# Side-chain changes in a nanobody designed against a CENP-V/GFA domain-containing protein

Target, a CENP-V/GFA domain-containing protein: MATAHYHGSCQCGSVSFEVDADLDHTVICNCSRCKRLGSTLAFAPREKFTLLSGEDKLSEYLFNKHKIHHFFCSTCGIESFAYADGPDGTPMVAVNANCLDGVDPRALKSQAFDGAAA

Starting nanobody, numbered sequentially along the chain: QVQLVESGGGPVEAGGSLRLSCAASGRSLSNYLLAWFRQAPGKEREFLSVLYWSSGTTSIADSVKGRFTMSRDPAKITVYLQMNGLKPEDTAVYYCAAMIWVPGYISYRPSNYRDWGQGTQVTVSS

A model of the two together, with the target as the first chain:
Amino acid sequence: MATAHYHGSCQCGSVSFEVDADLDHTVICNCSRCKRLGSTLAFAPREKFTLLSGEDKLSEYLFNKHKIHHFFCSTCGIESFAYADGPDGTPMVAVNANCLDGVDPRALKSQAFDGAAA
Amino acid sequence: QVQLVESGGGPVEAGGSLRLSCAASGRSLSNYLLAWFRQAPGKEREFLSVLYWSSGTTSIADSVKGRFTMSRDPAKITVYLQMNGLKPEDTAVYYCAAMIWVPGYISYRPSNYRDWGQGTQVTVSS
Repeated sequence: MATAHYHGSCQCGSVSFEVDADLDHTVICNCSRCKRLGSTLAFAPREKFTLLSGEDKLSEYLFNKHKIHHFFCSTCGIESFAYADGPDGTPMVAVNANCLDGVDPRALKSQAFDGAAA
Repeated sequence: QVQLVESGGGPVEAGGSLRLSCAASGRSLSNYLLAWFRQAPGKEREFLSVLYWSSGTTSIADSVKGRFTMSRDPAKITVYLQMNGLKPEDTAVYYCAAMIWVPGYISYRPSNYRDWGQGTQVTVSS
């Protein structure tokens, strides 16, 4: 499946965004934060991501030696995306596919990643 | 799922060179890491090198630095392992492996790689 354009949001709608992402490349991680979130992650370059609303509603949590910037809605608590740098320094976004409109996360072919063993 | 097929193994004399190839197919490699591992009989798989497909950026294990080099050909969707100055202790089955990049990845752990090739045998005679 090729890269497609998606709209996404937190649960209450205050934080909204668009992203071009390839949902054939989704990840489920068992690290301490991801296991609690239950998130299904899709990765894209930051240039393919646009925050449409709710910048003033975002709370930030820094994780993994402060390399991963997790953003969650201060109203409903949902983390719809995070920022990190890729291996070559490219700014990247991880979007929570559970937050994308028209996407059934149970239909995705997600790769399990063992982040807890690190 | 990424399909990986290694080739280029075989017998070689000590001090010689070989270039291994790993042809990839089945999906886009955007945001993928591709790696070479090897496994000698009775030993665990040993990390050799990793390449980030989107940029071609590579890293190589200290044990083979200066002798082994990893590269890619984007047109052929293929990664290579150039092995120079081969020694009998380099005798092993060499594997190509793939994983999706994630923040905090650990490239030297075989368990992080979902897709593996069948392997190609390299035998270095003294």

All structures and effects described here were predicted by computation, and none was measured experimentally.

## The CDR1 and CDR2 loops

In the mutant with Tyr52 changed to Asp in CDR2, predicted recognition of the target was poorer than in the starting design, the initial baseline. Neither had a reliable docking position, so the cost of trading an aromatic ring for a small acid could not be traced to any contact.

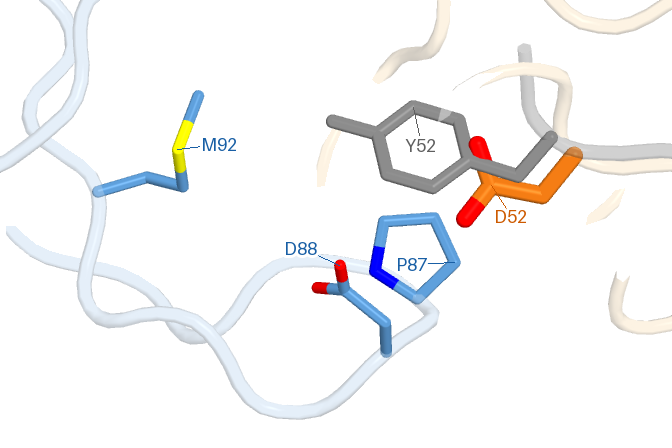
Tyr52 to Asp with target Pro87, Asp88 and Met92, showing the old side chain in gray, the new one in orange and target residues in blue. Throughout, dashed lines are the polar contacts of just the one model drawn; the discussion ignores those that don't recur across predictions.

As a result of changing Ser28 to Thr in CDR1, predicted affinity was essentially neither gained nor lost. Thr28 formed a backbone hydrogen bond to target His25, an interaction that does not require a threonine side chain. The baseline was kept.

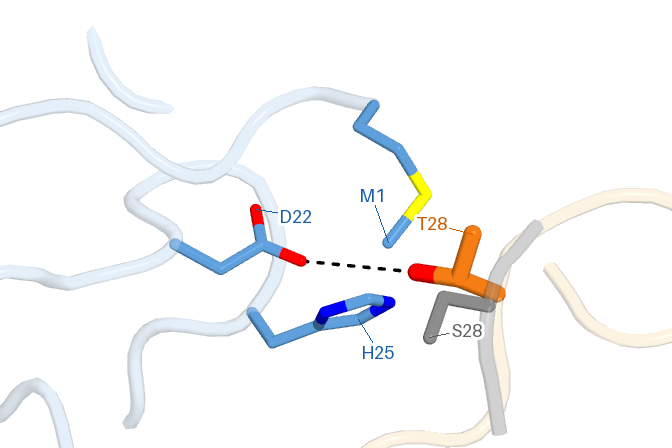
Ser28 to Thr with target Met1, Asp22 and His25.

According to the model, Tyr52 to Arg likely diminished binding. The placement of the nanobody remained uncertain. Since both charges had now fared worse than tyrosine, this position may prefer a neutral or aromatic side chain.

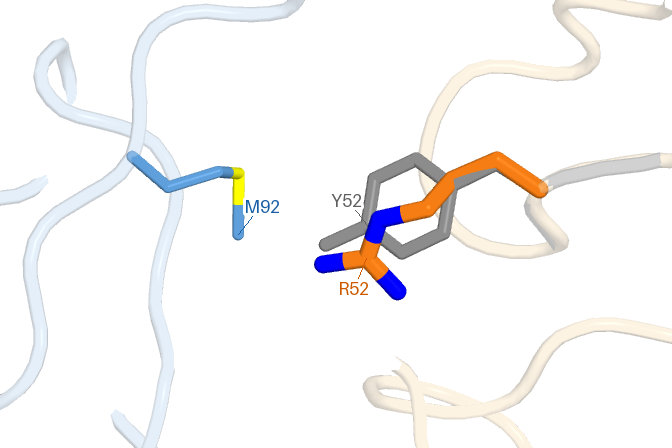
Tyr52 to Arg with target Met92, the old binder superimposed on the new pose.

With Ser28 to Thr and Tyr32 to Trp together, the modelled complex seemed about as tightly bound as the baseline. The larger ring in CDR1 did not produce a dependable binding mode, and neither change was retained.

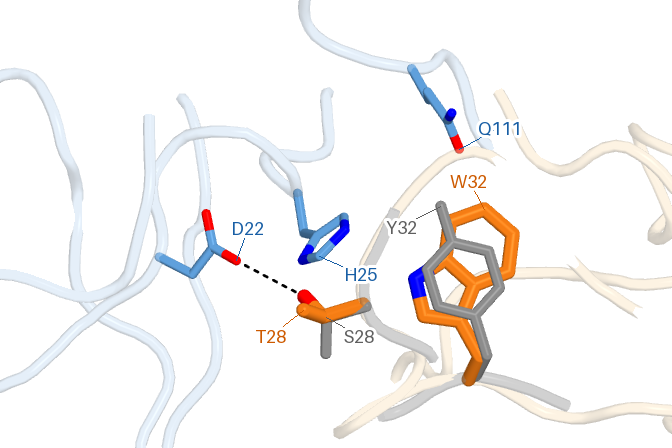
Tyr32 to Trp and Ser28 to Thr with target Asp22, His25 and Gln111.

## CDR3 and the neighbouring loops

In the mutant combining Trp101 to Asp, Pro103 to Gln and Tyr105 to Ile, predicted recognition fell below the baseline. These changes removed two aromatic rings from CDR3 and made it more polar, but without a settled pose the decline had no structural explanation.

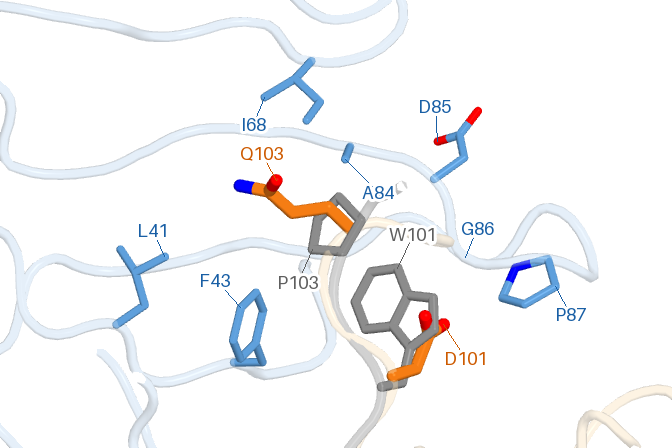
Trp101 to Asp and Pro103 to Gln with target Leu41, Phe43, Ile68, Ala84 and Asp85 through Pro87.

As a result of Ser55 to Asp and Thr57 to Glu in CDR2, with Pro103 to Arg in CDR3, predicted affinity was reduced. Docking was again ambiguous, and the effects of the three added charges could not be separated.

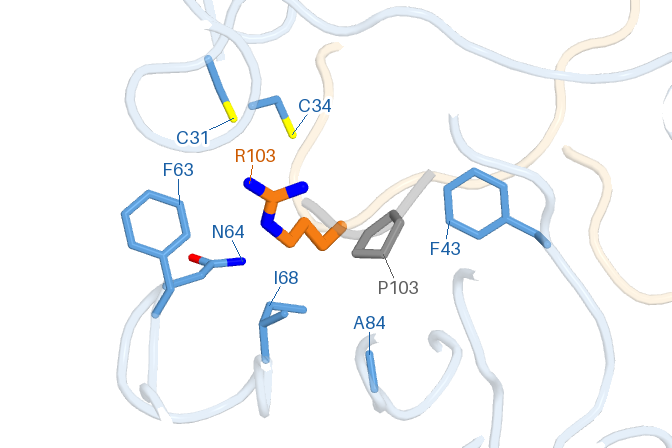
Pro103 to Arg with target residues including Cys34, Phe43, Phe63 and Ile68.

The model indicated that Arg27 to Ile in CDR1, combined with Tyr105 to His and Ile106 to Leu in CDR3, likely weakened binding. No trustworthy contacts were available to account for this, and the starting design remained the baseline.

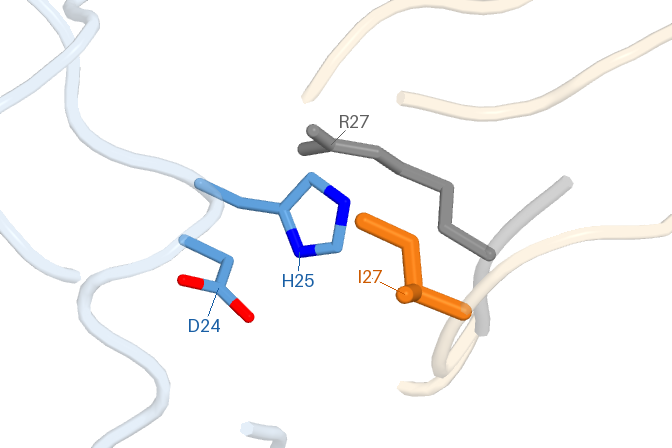
Arg27 to Ile with target Asp24 and His25.

With Ser54 to Gln and Ser55 to Gly in CDR2 and Pro103 to Tyr in CDR3, the modelled complex seemed far more tightly bound. The nanobody now adopted a defined position, with Tyr103 packed against target Cys34, Leu41, Phe43, Ile68, Ala84 and Ala94. Gln54 only grazed target Pro45, Asp88 and Thr90, and Gly55 lay at the margin near Asp88.

A broad aromatic ring suits such a nonpolar pocket because it can bury more surface than proline. Tyr103 was therefore the most plausible source of the gain, although it was not tested alone. All three changes entered the baseline.

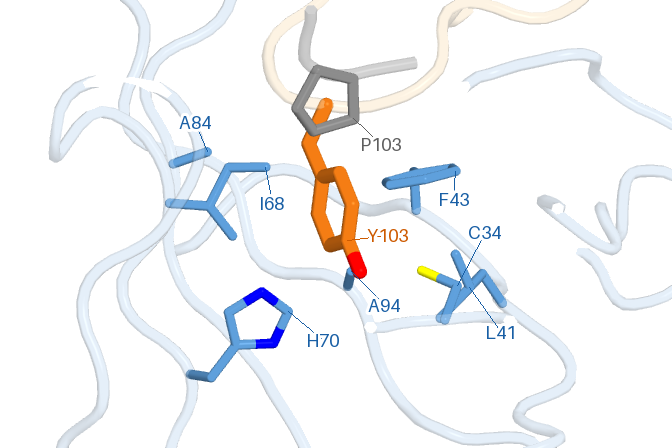
Pro103 to Tyr with target Cys34, Leu41, Phe43, Ile68, His70, Ala84 and Ala94.

## CDR1 and the surface around target His25 and Pro45

In the mutant carrying Ser30 to Phe and Tyr32 to Gln, predicted recognition improved over the baseline. Ser30 had made no consistent contact, whereas Phe30 rested on a hydrophobic patch formed by target Ala44, Pro45 and Met92. Gln32 gave up most of the packing that Tyr32 had made with target His25, and binder Val102 lost contact with target Phe43. Covering the new patch probably outweighed these losses, and both changes were carried forward.

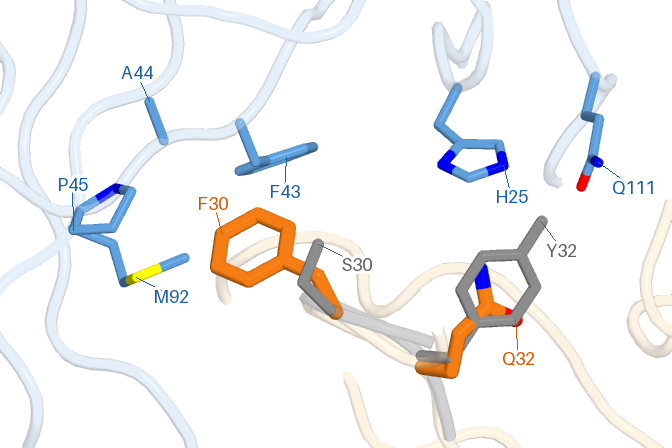
Ser30 to Phe and Tyr32 to Gln with target His25, Phe43, Ala44, Pro45, Met92 and Gln111.

As a result of Phe30 to Ser, Tyr103 to Pro and Arg114 to Gln, predicted affinity dropped sharply. In the baseline, the two rings had covered nonpolar target surfaces, while Arg114 in CDR3 had leaned on target Gln111. The mutant no longer docked reliably, which suggested that the rings were anchors, though no single change could be blamed. It was discarded.

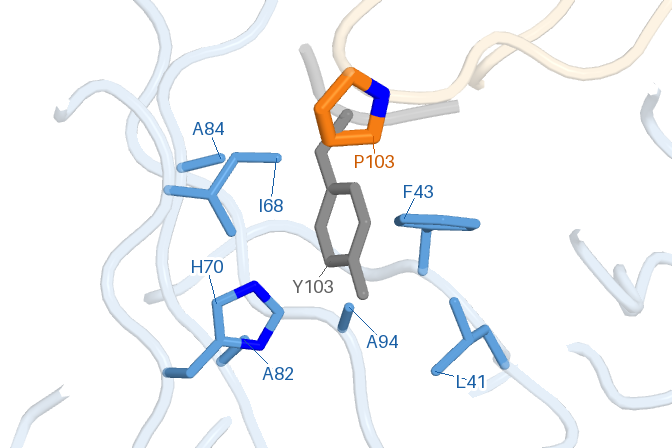
Tyr103 to Pro with target residues including Leu41, Phe43, Ile68 and Ala94.

By the model's estimate, Arg27 to Asp likely enhanced binding. Arg27 had only brushed target His25, whereas Asp27 both packed against it and formed a hydrogen bond to it. A short carboxylate is a good partner for a histidine ring and may have held this contact more favorably than the long, flexible arginine. This single change joined the baseline.

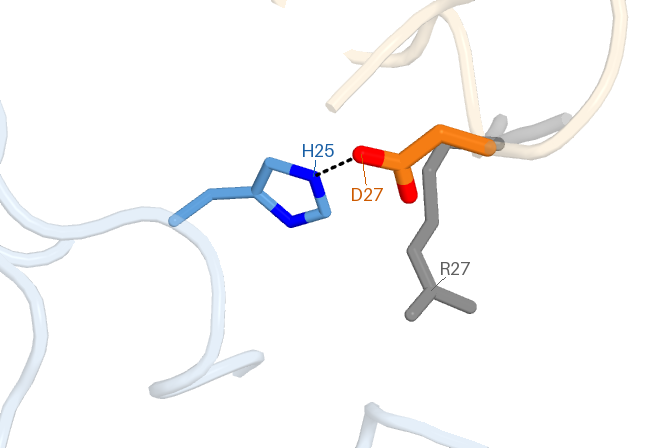
Arg27 to Asp with target His25.

## The CDR3 face and its flanks

With Tyr103 to Phe, Arg109 to Lys and Arg114 to Gln, all in CDR3, the modelled complex seemed more loosely bound. Phe103 stayed in the pocket but left target Leu41 and reached Ala82, Tyr83, Met92 and Val93. Binder Ile100 and Val102 picked up target Phe43, while Trp101 lost Phe43 and Asp85, and Ile106 lost Pro87.

Lys109 still packed on target Ala117 but lacked the hydrogen bond that Arg109 had made to its backbone, and Gln114 kept the contact with target Gln111. The rearranged loop or the missing bond may have caused the decline, so the tyrosine hydroxyl was not shown to be essential. The baseline stood.

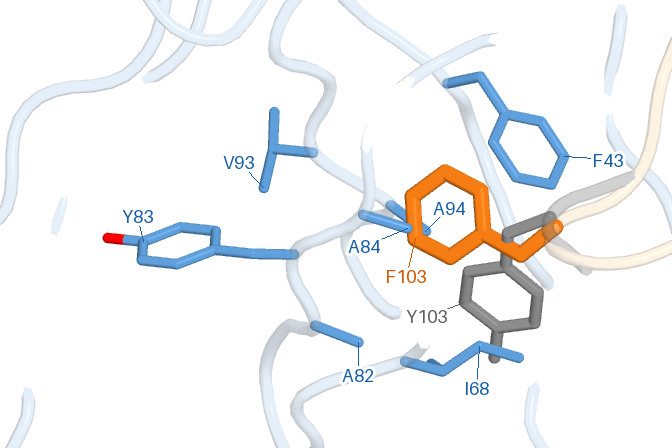
Tyr103 to Phe with target Phe43, Ile68, Ala82, Tyr83, Ala84, Val93 and Ala94.

In the mutant with Asp27 to Arg, Phe30 to Ser and Arg114 to Asp, predicted recognition was much poorer than in the baseline. Ser30 abandoned the patch at target Ala44, Pro45 and Met92, and new contacts from binder Val102 to target Phe43 and from Tyr103 to Ala82 did not compensate. Asp114 still touched target Gln111.

Here Arg27 kept both the packing and the hydrogen bond with target His25, so that bond alone did not explain the earlier advantage of Asp. Removal of the Phe30 ring was the clearest structural loss, although the altered charges may also have contributed. The changes were rejected.

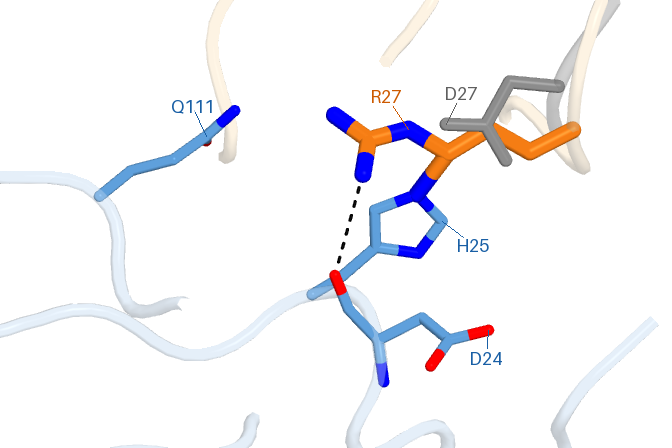
Asp27 to Arg with target Asp24, His25 and Gln111.

As a result of Thr57 to Leu in CDR2, with Gly104 to His and Arg109 to Met in CDR3, much predicted affinity was lost. Leu57 packed on target Pro87, which Thr57 had only skimmed. His104 met target Ile68 but gave up the backbone hydrogen bond from Gly104 to target Asn64. Met109 stayed against target Ala117 without the hydrogen bond of arginine.

Elsewhere, binder Asp27 lost its bond to His25, Tyr105 left Gly115 and Ile106 left Pro87, while Ile100 gained a backbone bond to Gln111 and Tyr103 reached Ala82. Glycine permits backbone shapes that other residues resist, so its replacement may have distorted the loop. None of these changes was kept.

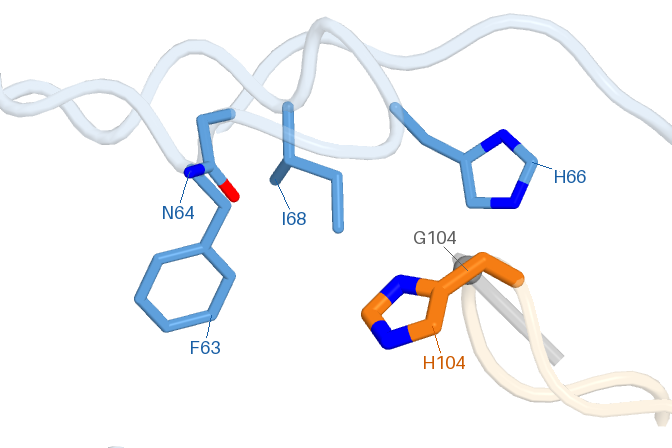
Gly104 to His with target Phe63, Asn64, His66 and Ile68.

The model suggested that Phe30 to Leu in CDR1, together with Asn112 to Asp in CDR3, likely diminished binding. Leu30 left the hydrophobic patch and made only slight contact with target Thr3. Asp112 still packed on target Phe113 but lost both the packing with Asp114 and the hydrogen bond to its backbone, plausibly because a carboxylate lacks the amide's donor and repels a nearby acid.

Binder Tyr105 also lost target Gly115. New hydrogen bonds from binder Asn31 and Arg109 to the backbones of target Phe43 and Asp114, respectively, and packing of Arg109 on Ala118 did not offset these losses. The baseline was unchanged.

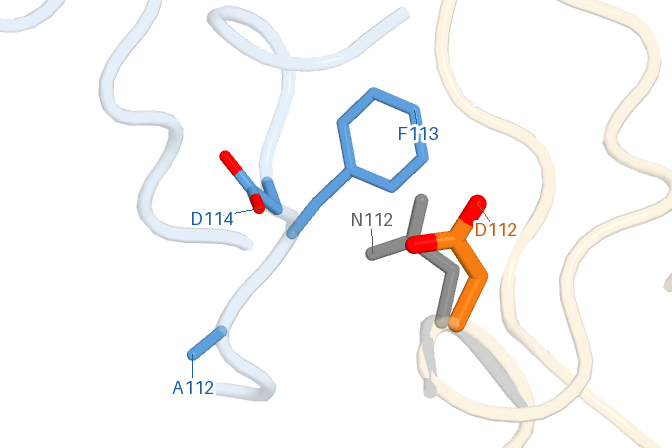
Asn112 to Asp with target Ala112, Phe113 and Asp114.

## The assembled interface

The best design combined Arg27 to Asp, Ser30 to Phe, Tyr32 to Gln, Ser54 to Gln, Ser55 to Gly and Pro103 to Tyr. It was predicted to bind far better than the starting nanobody, with a well-defined interface.

Its sequence was: QVQLVESGGGPVEAGGSLRLSCAASGDSLFNQLLAWFRQAPGKEREFLSVLYWQGGTTSIADSVKGRFTMSRDPAKITVYLQMNGLKPEDTAVYYCAAMIWVYGYISYRPSNYRDWGQGTQVTVSS

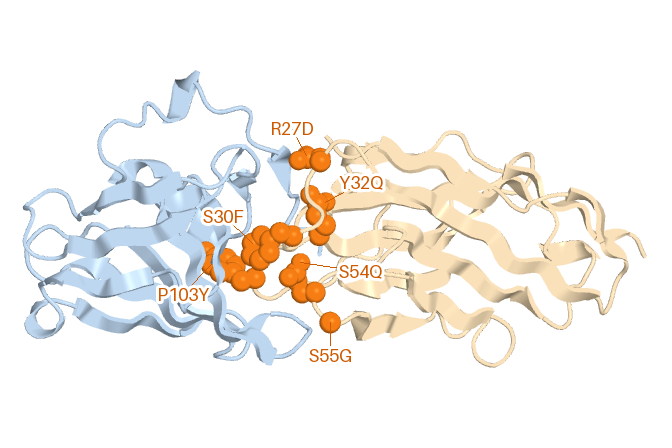
The whole final complex, with the target in pale blue, the binder in pale orange and side chains that differ from the start as orange spheres.

The predictions favored aromatic side chains on two nonpolar target surfaces: binder Tyr103 in the pocket of Leu41, Phe43, Ile68, Ala84 and Ala94, and Phe30 on Ala44, Pro45 and Met92. Further nonpolar packing came from binder Trp101 on target Phe43 and the Asp85 to Pro87 segment, Tyr52 and Ile106 on Pro87, and Ile100 and Val102 on Val27. Target Phe113 was covered by binder Met99, Val102, Tyr105, Ser107 and Asn112.

Around this packing, the models favored a short acid at binder position 27 for target His25, glycine at 104 for the backbone bond to Asn64, and hydrogen-bond donors at 109 and 112, Arg and Asn, for the backbones of Ala117 and Asp114. They disfavored a charge at 52 and, on evidence from combined changes only, nonaromatic residues at 30 and 103, bulk at 104, replacement of Arg109, and an acid at 112.